The site on the bacterial small ribosomal subunit protein uS5 posed a problem of mixed chemistry. Nonpolar side chains from a helix and neighboring strands lay among acidic and basic ones, so a binder had to cover the nonpolar surface while accommodating the charges around it. The starting design was a 93-residue minibinder that faced this site with two helices.

Target sequence: MVAENKKNPRTEGRDNKEVTTPEFKEELLSIDRVTRVTAGGRQLRFRAVILVGDGKGKVGLGTGKSWEVVDAIAKAISDAKKNLVKVKIEDGTVPYNTKNKYKSARIMLHPASKGTGIIAGGAIRKVLMVAGYSDILAKKYGSSNHINNARATIEALSSFK

Starting binder sequence: DDEDELDLLIEMAEDIRKAFEKAVKGKADDSALELQKFALKILMEAIKENGDKFLDEVVKGLEKKDAKTAKEFLEVVKELEKALKEKRKKAKQ

The predicted pose of the binder on its target:
Amino acid sequence: MVAENKKNPRTEGRDNKEVTTPEFKEELLSIDRVTRVTAGGRQLRFRAVILVGDGKGKVGLGTGKSWEVVDAIAKAISDAKKNLVKVKIEDGTVPYNTKNKYKSARIMLHPASKGTGIIAGGAIRKVLMVAGYSDILAKKYGSSNHINNARATIEALSSFK
Amino acid sequence: DDEDELDLLIEMAEDIRKAFEKAVKGKADDSALELQKFALKILMEAIKENGDKFLDEVVKGLEKKDAKTAKEFLEVVKELEKALKEKRKKAKQ
């Protein structure tokens, strides 16, 4: 049965009525082989790091590990939804220039005028896309670690006053 | 390196294929199928980021098929797995 995800026609109960469709965008930030050595030998596992965002100023980053890649992705999505934060979007961009650091990752965010688009690389771009920015400039200066760059970006975006 | 990235993509494809094989056998519910479809989308995007012309053409051709059922998605993943392994074999030459 390929039916759209409809709620029950009985909607007077306050359960499930407010959820008609998922509104989150999901982007893979990274997927890696995580090998943990156990007493019995090597253990092969996937680690997925997923960004979720509503395109309206909420973004979250989550991690999932599993023997199966699909399961790792599912866990990462669930984790990301638990970690949503609000970020500031003003006319599709940030209100002013800022820099931030997370571990060895260093990033800079700069406002941009309408029509510029997202000028950012890698992990930073993915954060900005799922959060809902349309015109912004970003650079990374330090480590190329995708997770740390995404963290630095989310922190900077959530710290605007 | 390039070969490690290709090996990872192959393992992802094998794992996603197994997930769709289970779905075909046991009738996955809608949420499980959507997750598997997302995993396949992720694999296709990662392959395109690899930058290889051969793999890009394979992905573009498979995107045009407009798969809708678990069986159709399984065939898509099998073709991706085959193409990745073919590229890997040529990289050893």

All structures were models, and each verdict on whether an edit strengthened, weakened or maintained binding came from computation rather than measurement. Each design was made from, and compared with, the best one up to that point, called the parent sequence.

In the starting model, the binder's first helix used Leu8, Met12, Asp15 and Ile16 to cover target Ile31, Phe46 and Val69, while binder Glu11 formed a salt bridge with target Arg33. From the second helix, Leu35, Phe38 and Ile42 lay against target Val70, Ile73, Ala74 and Ile77 in the helix and Glu26 and Leu28 on a strand.

With the edit E45D, in the binder's second helix, predicted affinity fell sharply. Glu45 had sat close to the like charge of target Glu27, whereas the shorter Asp45 made no steady contact with the target, and the binder's pose shifted. Drawing a carboxylate away from another might have been expected to help, so the local contacts did not explain the loss.

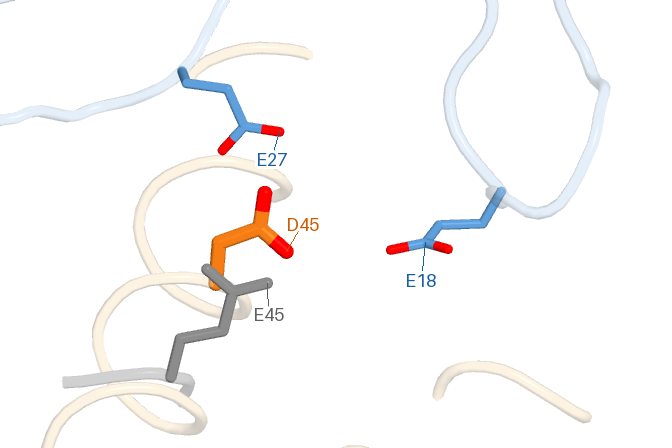
E45D is shown with target Glu18 and Glu27, with the old side chain in gray, the new one in orange and target residues in blue, as in all close-ups. These views use one predicted model apiece and draw its polar contacts as dashes; a bond that most other predictions lack is treated as absent in the text.

The design carrying K37V, also in the second helix, scored below the parent sequence. Neither lysine nor valine had a steady target contact here, and the one gain was elsewhere, between binder Leu8 and target Arg33. The interface offered no explanation, although β-branched valine is less suited to a helix than lysine and may have carried a cost within the binder itself.

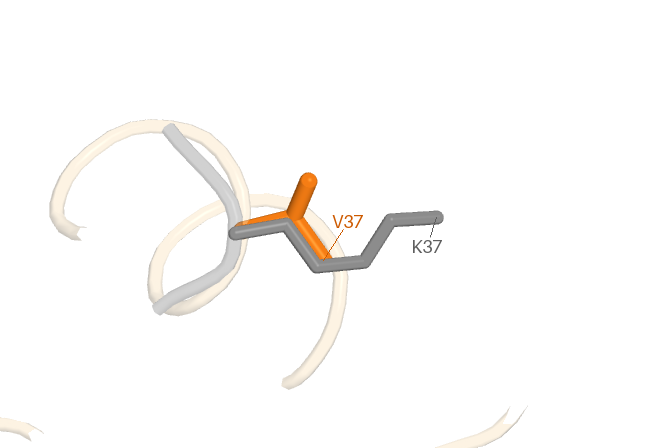
K37V is shown with no target residue near enough to be drawn.

L8E, in the first helix, had a strongly negative predicted effect. Leu8 had rested against target Ile31 and Phe46, and with glutamate in its place the binder could not be positioned reliably. Target Arg33 was nearby, but any attraction to it was probably outweighed by the loss of a well-fitting nonpolar side chain and the cost of desolvating a carboxylate.

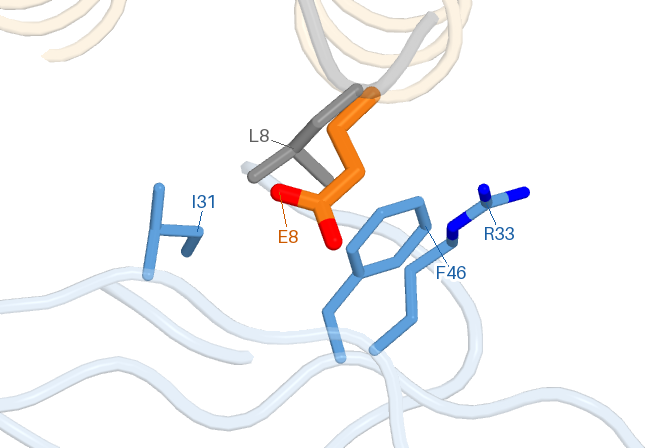
L8E is shown with target Ile31, Arg33 and Phe46.

The edit L35W made the modelled interaction much weaker. Binder Leu35, in the second helix, had lain against Val70 and Ala74 of the target helix, and the tryptophan design had no dependable pose. Both side chains are hydrophobic, so the likely difficulty was fitting a broad, rigid indole between the two helices.

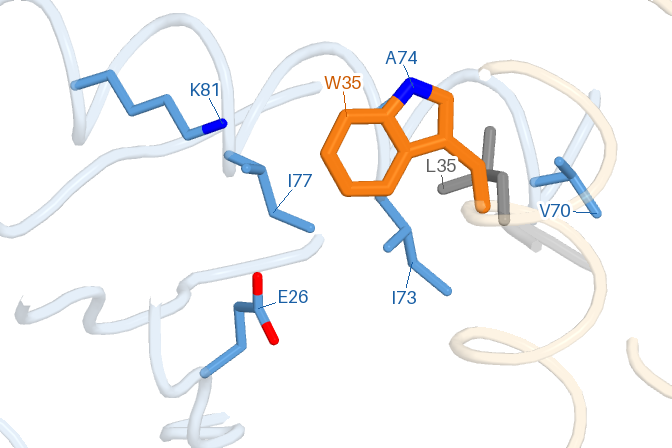
L35W is shown with target Glu26, Val70, Ile73, Ala74, Ile77 and Lys81.

After L8I, predicted binding was greatly reduced. Binder Ile8 met target Arg33, but the contacts that leucine had made with Ile31 and Phe46 were gone. Because the two residues are isomers, the result pointed to shape: isoleucine branches closer to the backbone and apparently could not fill the same space.

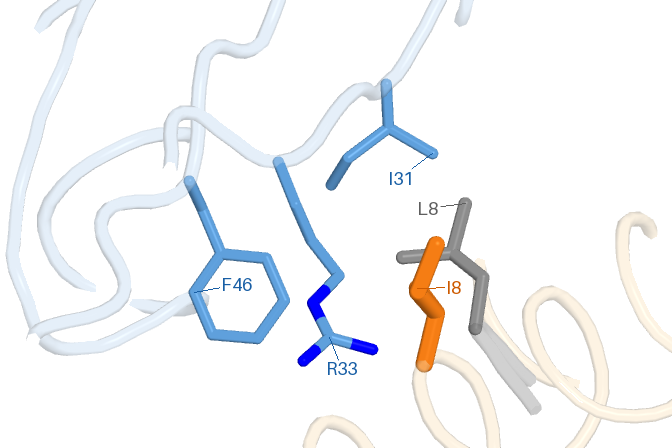
L8I is shown with target Ile31, Arg33 and Phe46.

A39L, in the second helix, scored far below the parent sequence. Binder Ala39 had only grazed target Val70 and Ile73, and the leucine design could not be placed with confidence. The light contact made by alanine may therefore have marked a close approach of the helices, with little room for more carbon.

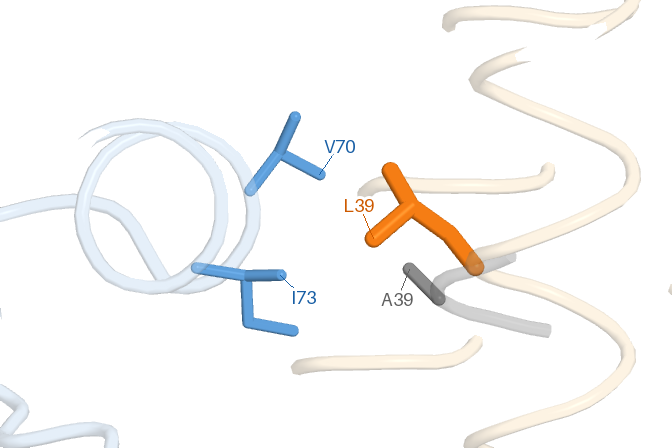
A39L is shown with target Val70 and Ile73.

Predicted affinity dropped steeply with L8V. Like isoleucine, binder Val8 contacted target Arg33 in place of Ile31 and Phe46. New contacts from binder Leu35 to target Ile73 and from binder Phe38 to target Ile50 did not compensate. The two β-branched replacements together suggested that hydrophobicity was insufficient without leucine's shape and reach.

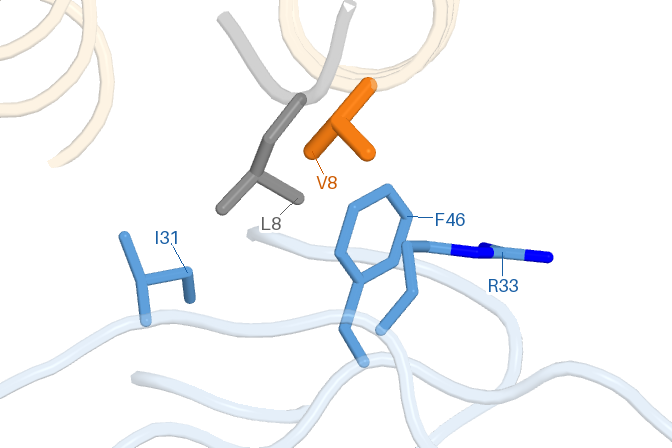
L8V is shown with target Ile31, Arg33 and Phe46.

For A39W, the predicted effect was large and negative. The binder's small methyl group beside target Val70 and Ile73 gave way to an indole, and no trustworthy pose was obtained. This agreed with the leucine result and supported the inference that the position was tightly confined.

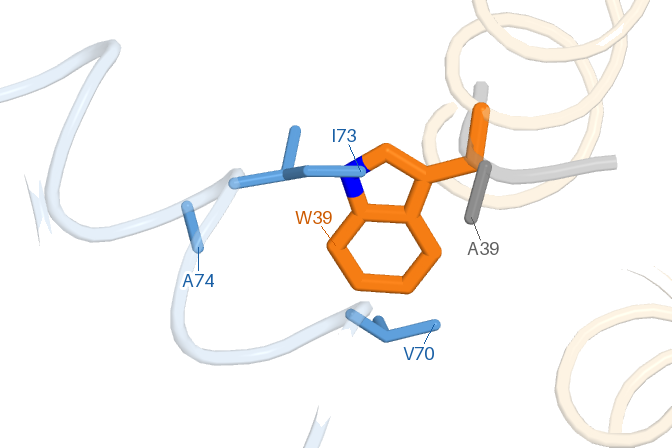
A39W is shown with target Val70, Ile73 and Ala74.

Combining M12Q with A39V greatly weakened the modelled interaction. Binder Met12 had spanned target Ile31, Phe46 and Val69, Ala39 had lightly brushed Val70 and Ile73, and the edited binder had no reliable placement. Glutamine could have brought a polar amide into a nonpolar patch, and valine could have crowded the target helix. Neither edit was tested alone, so their shares of the loss were unknown.

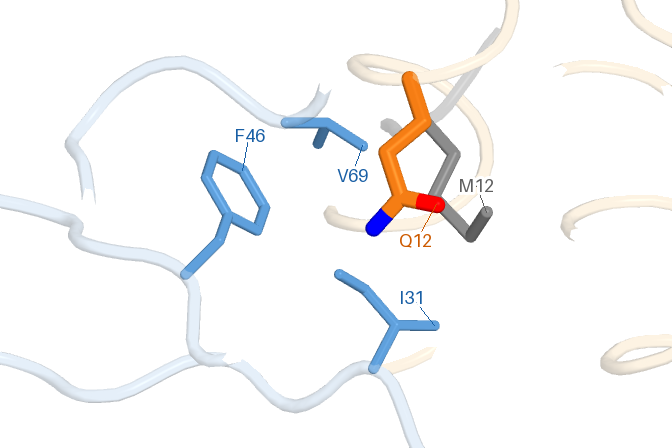
M12Q is shown with target Ile31, Phe46 and Val69.

The design with both L8E and I16L scored well below the parent sequence, by a wide margin. In the first helix, Leu8 had covered target Ile31 and Phe46, and Ile16 had touched Val69, but the new pose was too uncertain for contacts to be assigned. L8E had already produced such a result by itself, so little could be learned about leucine at position 16.

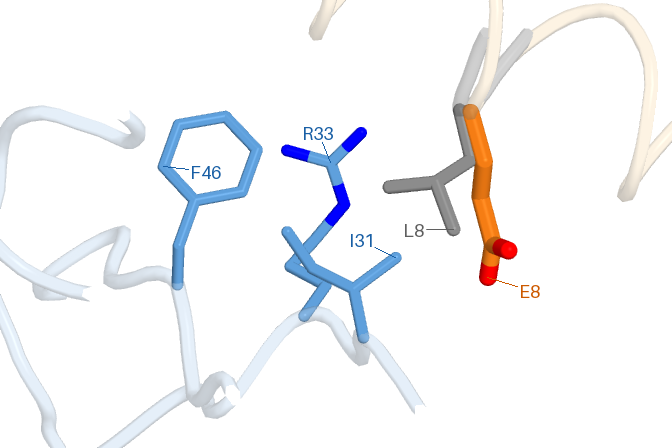
L8E is shown with target Ile31, Arg33 and Phe46, with the variant superimposed on the earlier design's pose.

With D15S, in the first helix, predicted affinity rose. Binder Asp15 had lain against target Phe46 and Val69 and hydrogen-bonded to the Val69 backbone, and serine preserved all of these interactions. Elsewhere, binder Gln36 gained contact with target Val70, and binder Phe38 with target Ile50. A small, neutral hydroxyl plausibly supplied the hydrogen bond at a lower desolvation cost than a carboxylate, in a spot flanked by nonpolar groups and close to target Glu68. D15S was carried forward into the parent sequence.

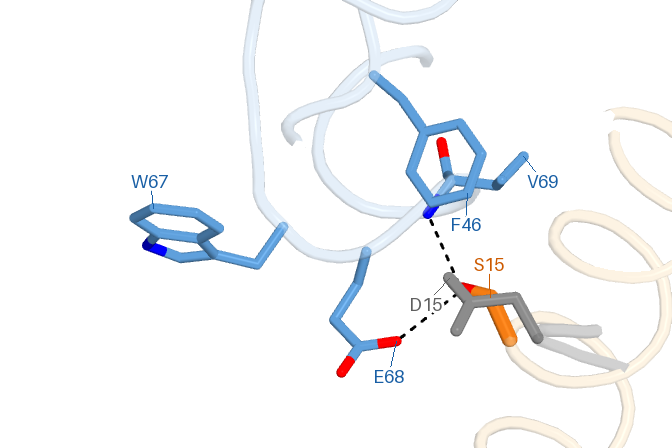
D15S is shown with target Phe46, Trp67, Glu68 and Val69.

Q36G, in the second helix, sharply reduced predicted binding. Binder Gln36 had packed against target Val70, which glycine scarcely reached. The contacts from binder Leu35 to Val70 and from binder Phe38 to target Ile50 also disappeared. Removing the side chain probably left Val70 less well covered, and glycine's flexibility may have loosened the helix bearing the neighboring contacts.

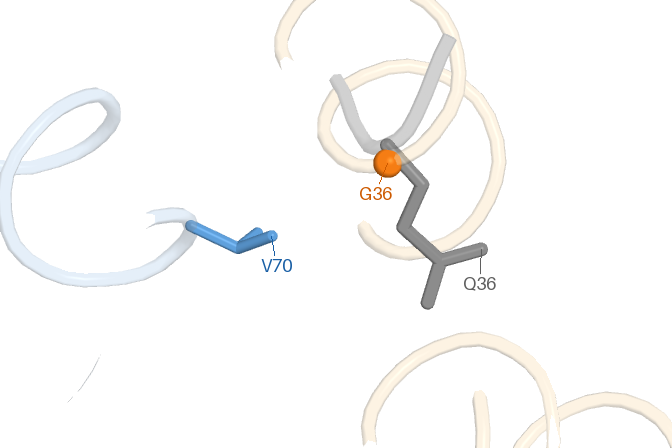
Q36G is shown with target Val70.

The paired edits E11A and A32R strengthened the modelled interaction. In the first helix, Ala11 kept the contact with target Phe46 but gave up the salt bridge that Glu11 had made with target Arg33. In the second, Ala32 had made no steady contact, whereas Arg32 lay along target Val70 and formed a salt bridge with target Asp71. Binder Leu35 lost its contact with Val70. Arginine seemed well suited to this spot, offering a hydrocarbon stem to the valine and a positive tip to the aspartate, but the benefit could not be assigned to either edit separately. Both were carried forward alongside D15S.

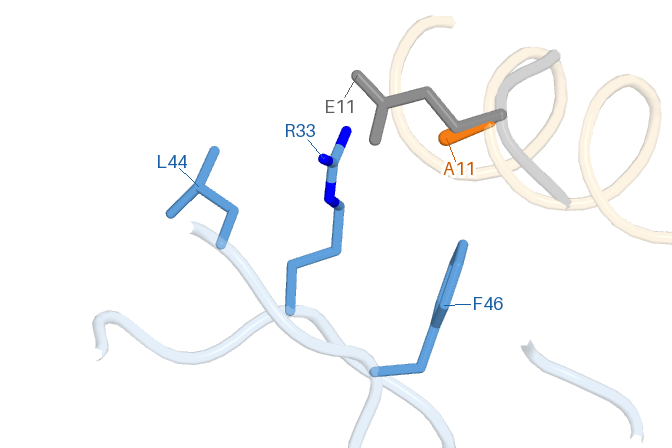
E11A is shown with target Arg33, Leu44 and Phe46.

When L35A and Q36M were introduced together, predicted affinity fell. Binder Leu35 had rested on target Ala74, while alanine made only glancing contact with Ala74 and Val70. Binder Met36 continued to meet Val70, as glutamine had. Thinner packing at position 35 was a plausible cause, consistent with a need for an intermediate size there, although a contribution from methionine could not be excluded.

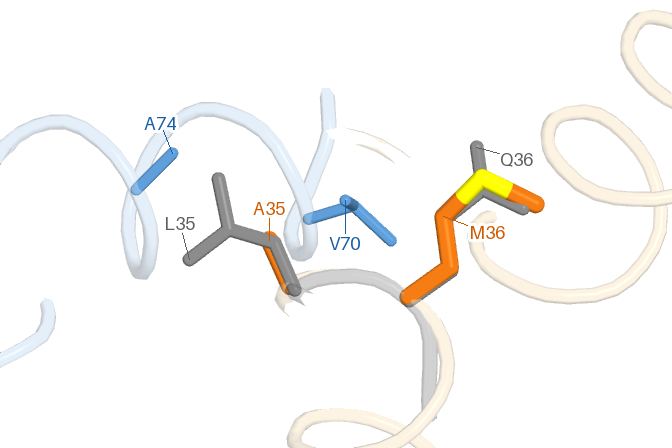
L35A and Q36M are shown with target Val70 and Ala74, with the old binder superimposed on the new pose.

A19I, in the first helix, gave a design that scored far below the parent sequence. Binder Ala19 had been only just in touch with target Val70, and isoleucine packed against it. Binder Leu35 also regained contact with Val70, but binder Arg32 and Gln36 both lost their packing on it. The larger side chain appeared to compete for an already covered residue, so that a local gain disturbed the surrounding arrangement.

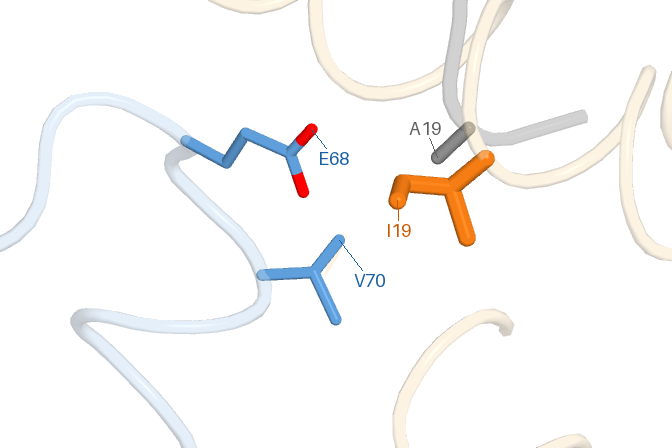
A19I is shown with target Glu68 and Val70.

The predicted effect of I16M together with F38Y was negative. Binder Met16 retained isoleucine's contact with target Val69. Binder Tyr38 kept phenylalanine's packing on target Glu26, Ile73 and Ile77 and added a hydrogen bond to the Glu26 backbone, while binder Leu35 recovered contact with Val70. These contacts did not account for the decline. Desolvation of the hydroxyl or the greater flexibility of methionine might have contributed, but the edits were not separated.

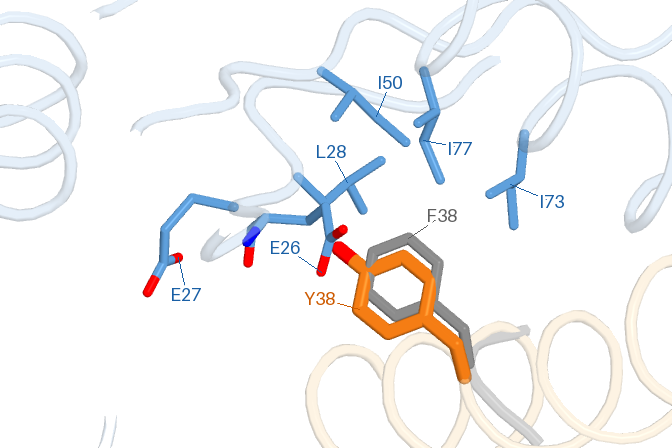
F38Y is shown with target Glu26, Glu27, Leu28, Ile50, Ile73 and Ile77, with the old binder superimposed on the new pose.

The best design overall carried E11A, D15S and A32R. Its predicted binding was greatly improved over that of the starting design, and its interface was modelled with confidence.

Best binder sequence: DDEDELDLLIAMAESIRKAFEKAVKGKADDSRLELQKFALKILMEAIKENGDKFLDEVVKGLEKKDAKTAKEFLEVVKELEKALKEKRKKAKQ

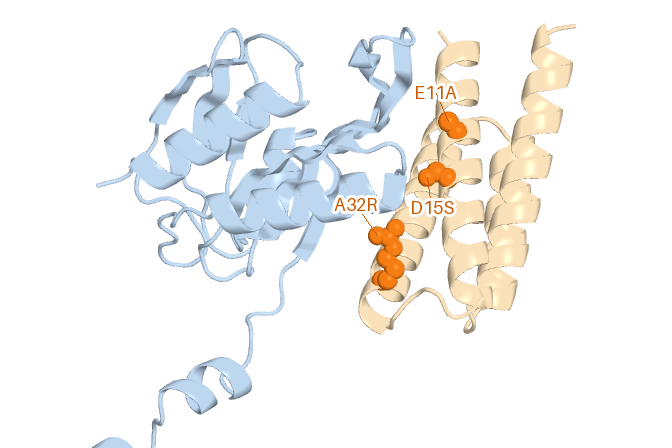
The whole final complex is shown with the target in pale blue, the binder in pale orange and the side chains that differ from the start as orange spheres.

Taken together, the predictions favored a closely fitted, largely nonpolar surface with a few well-placed polar groups. On the binder's first helix they favored leucine at position 8, which in the best design lay against target Asp32, Arg33 and Phe46. Met12 and Ile16 completed the cover over target Ile31, Phe46 and Val69, though neither was varied alone. At position 15, small, neutral serine was preferred to aspartate as a partner for the target's Val69 backbone, and the salt bridge from position 11 was dispensable, at least in the presence of binder Arg32.

On the second helix, the favored arrangement had Arg32 reaching across target Val70 to Asp71, a medium-sized leucine at position 35 over Ala74, and a side chain such as glutamine at position 36 against Val70. Binder Phe38 and the unvaried Ile42 covered target Glu26, Leu28, Ile73 and Ile77. The predictions disfavored glutamate or β-branching at position 8, enlargement of the alanines at 19 and 39, tryptophan at 35 and glycine at 36, as well as valine at 37 and aspartate at 45 for less evident reasons. Added bulk was the most consistent thing to avoid where the binder already approached the target helix closely.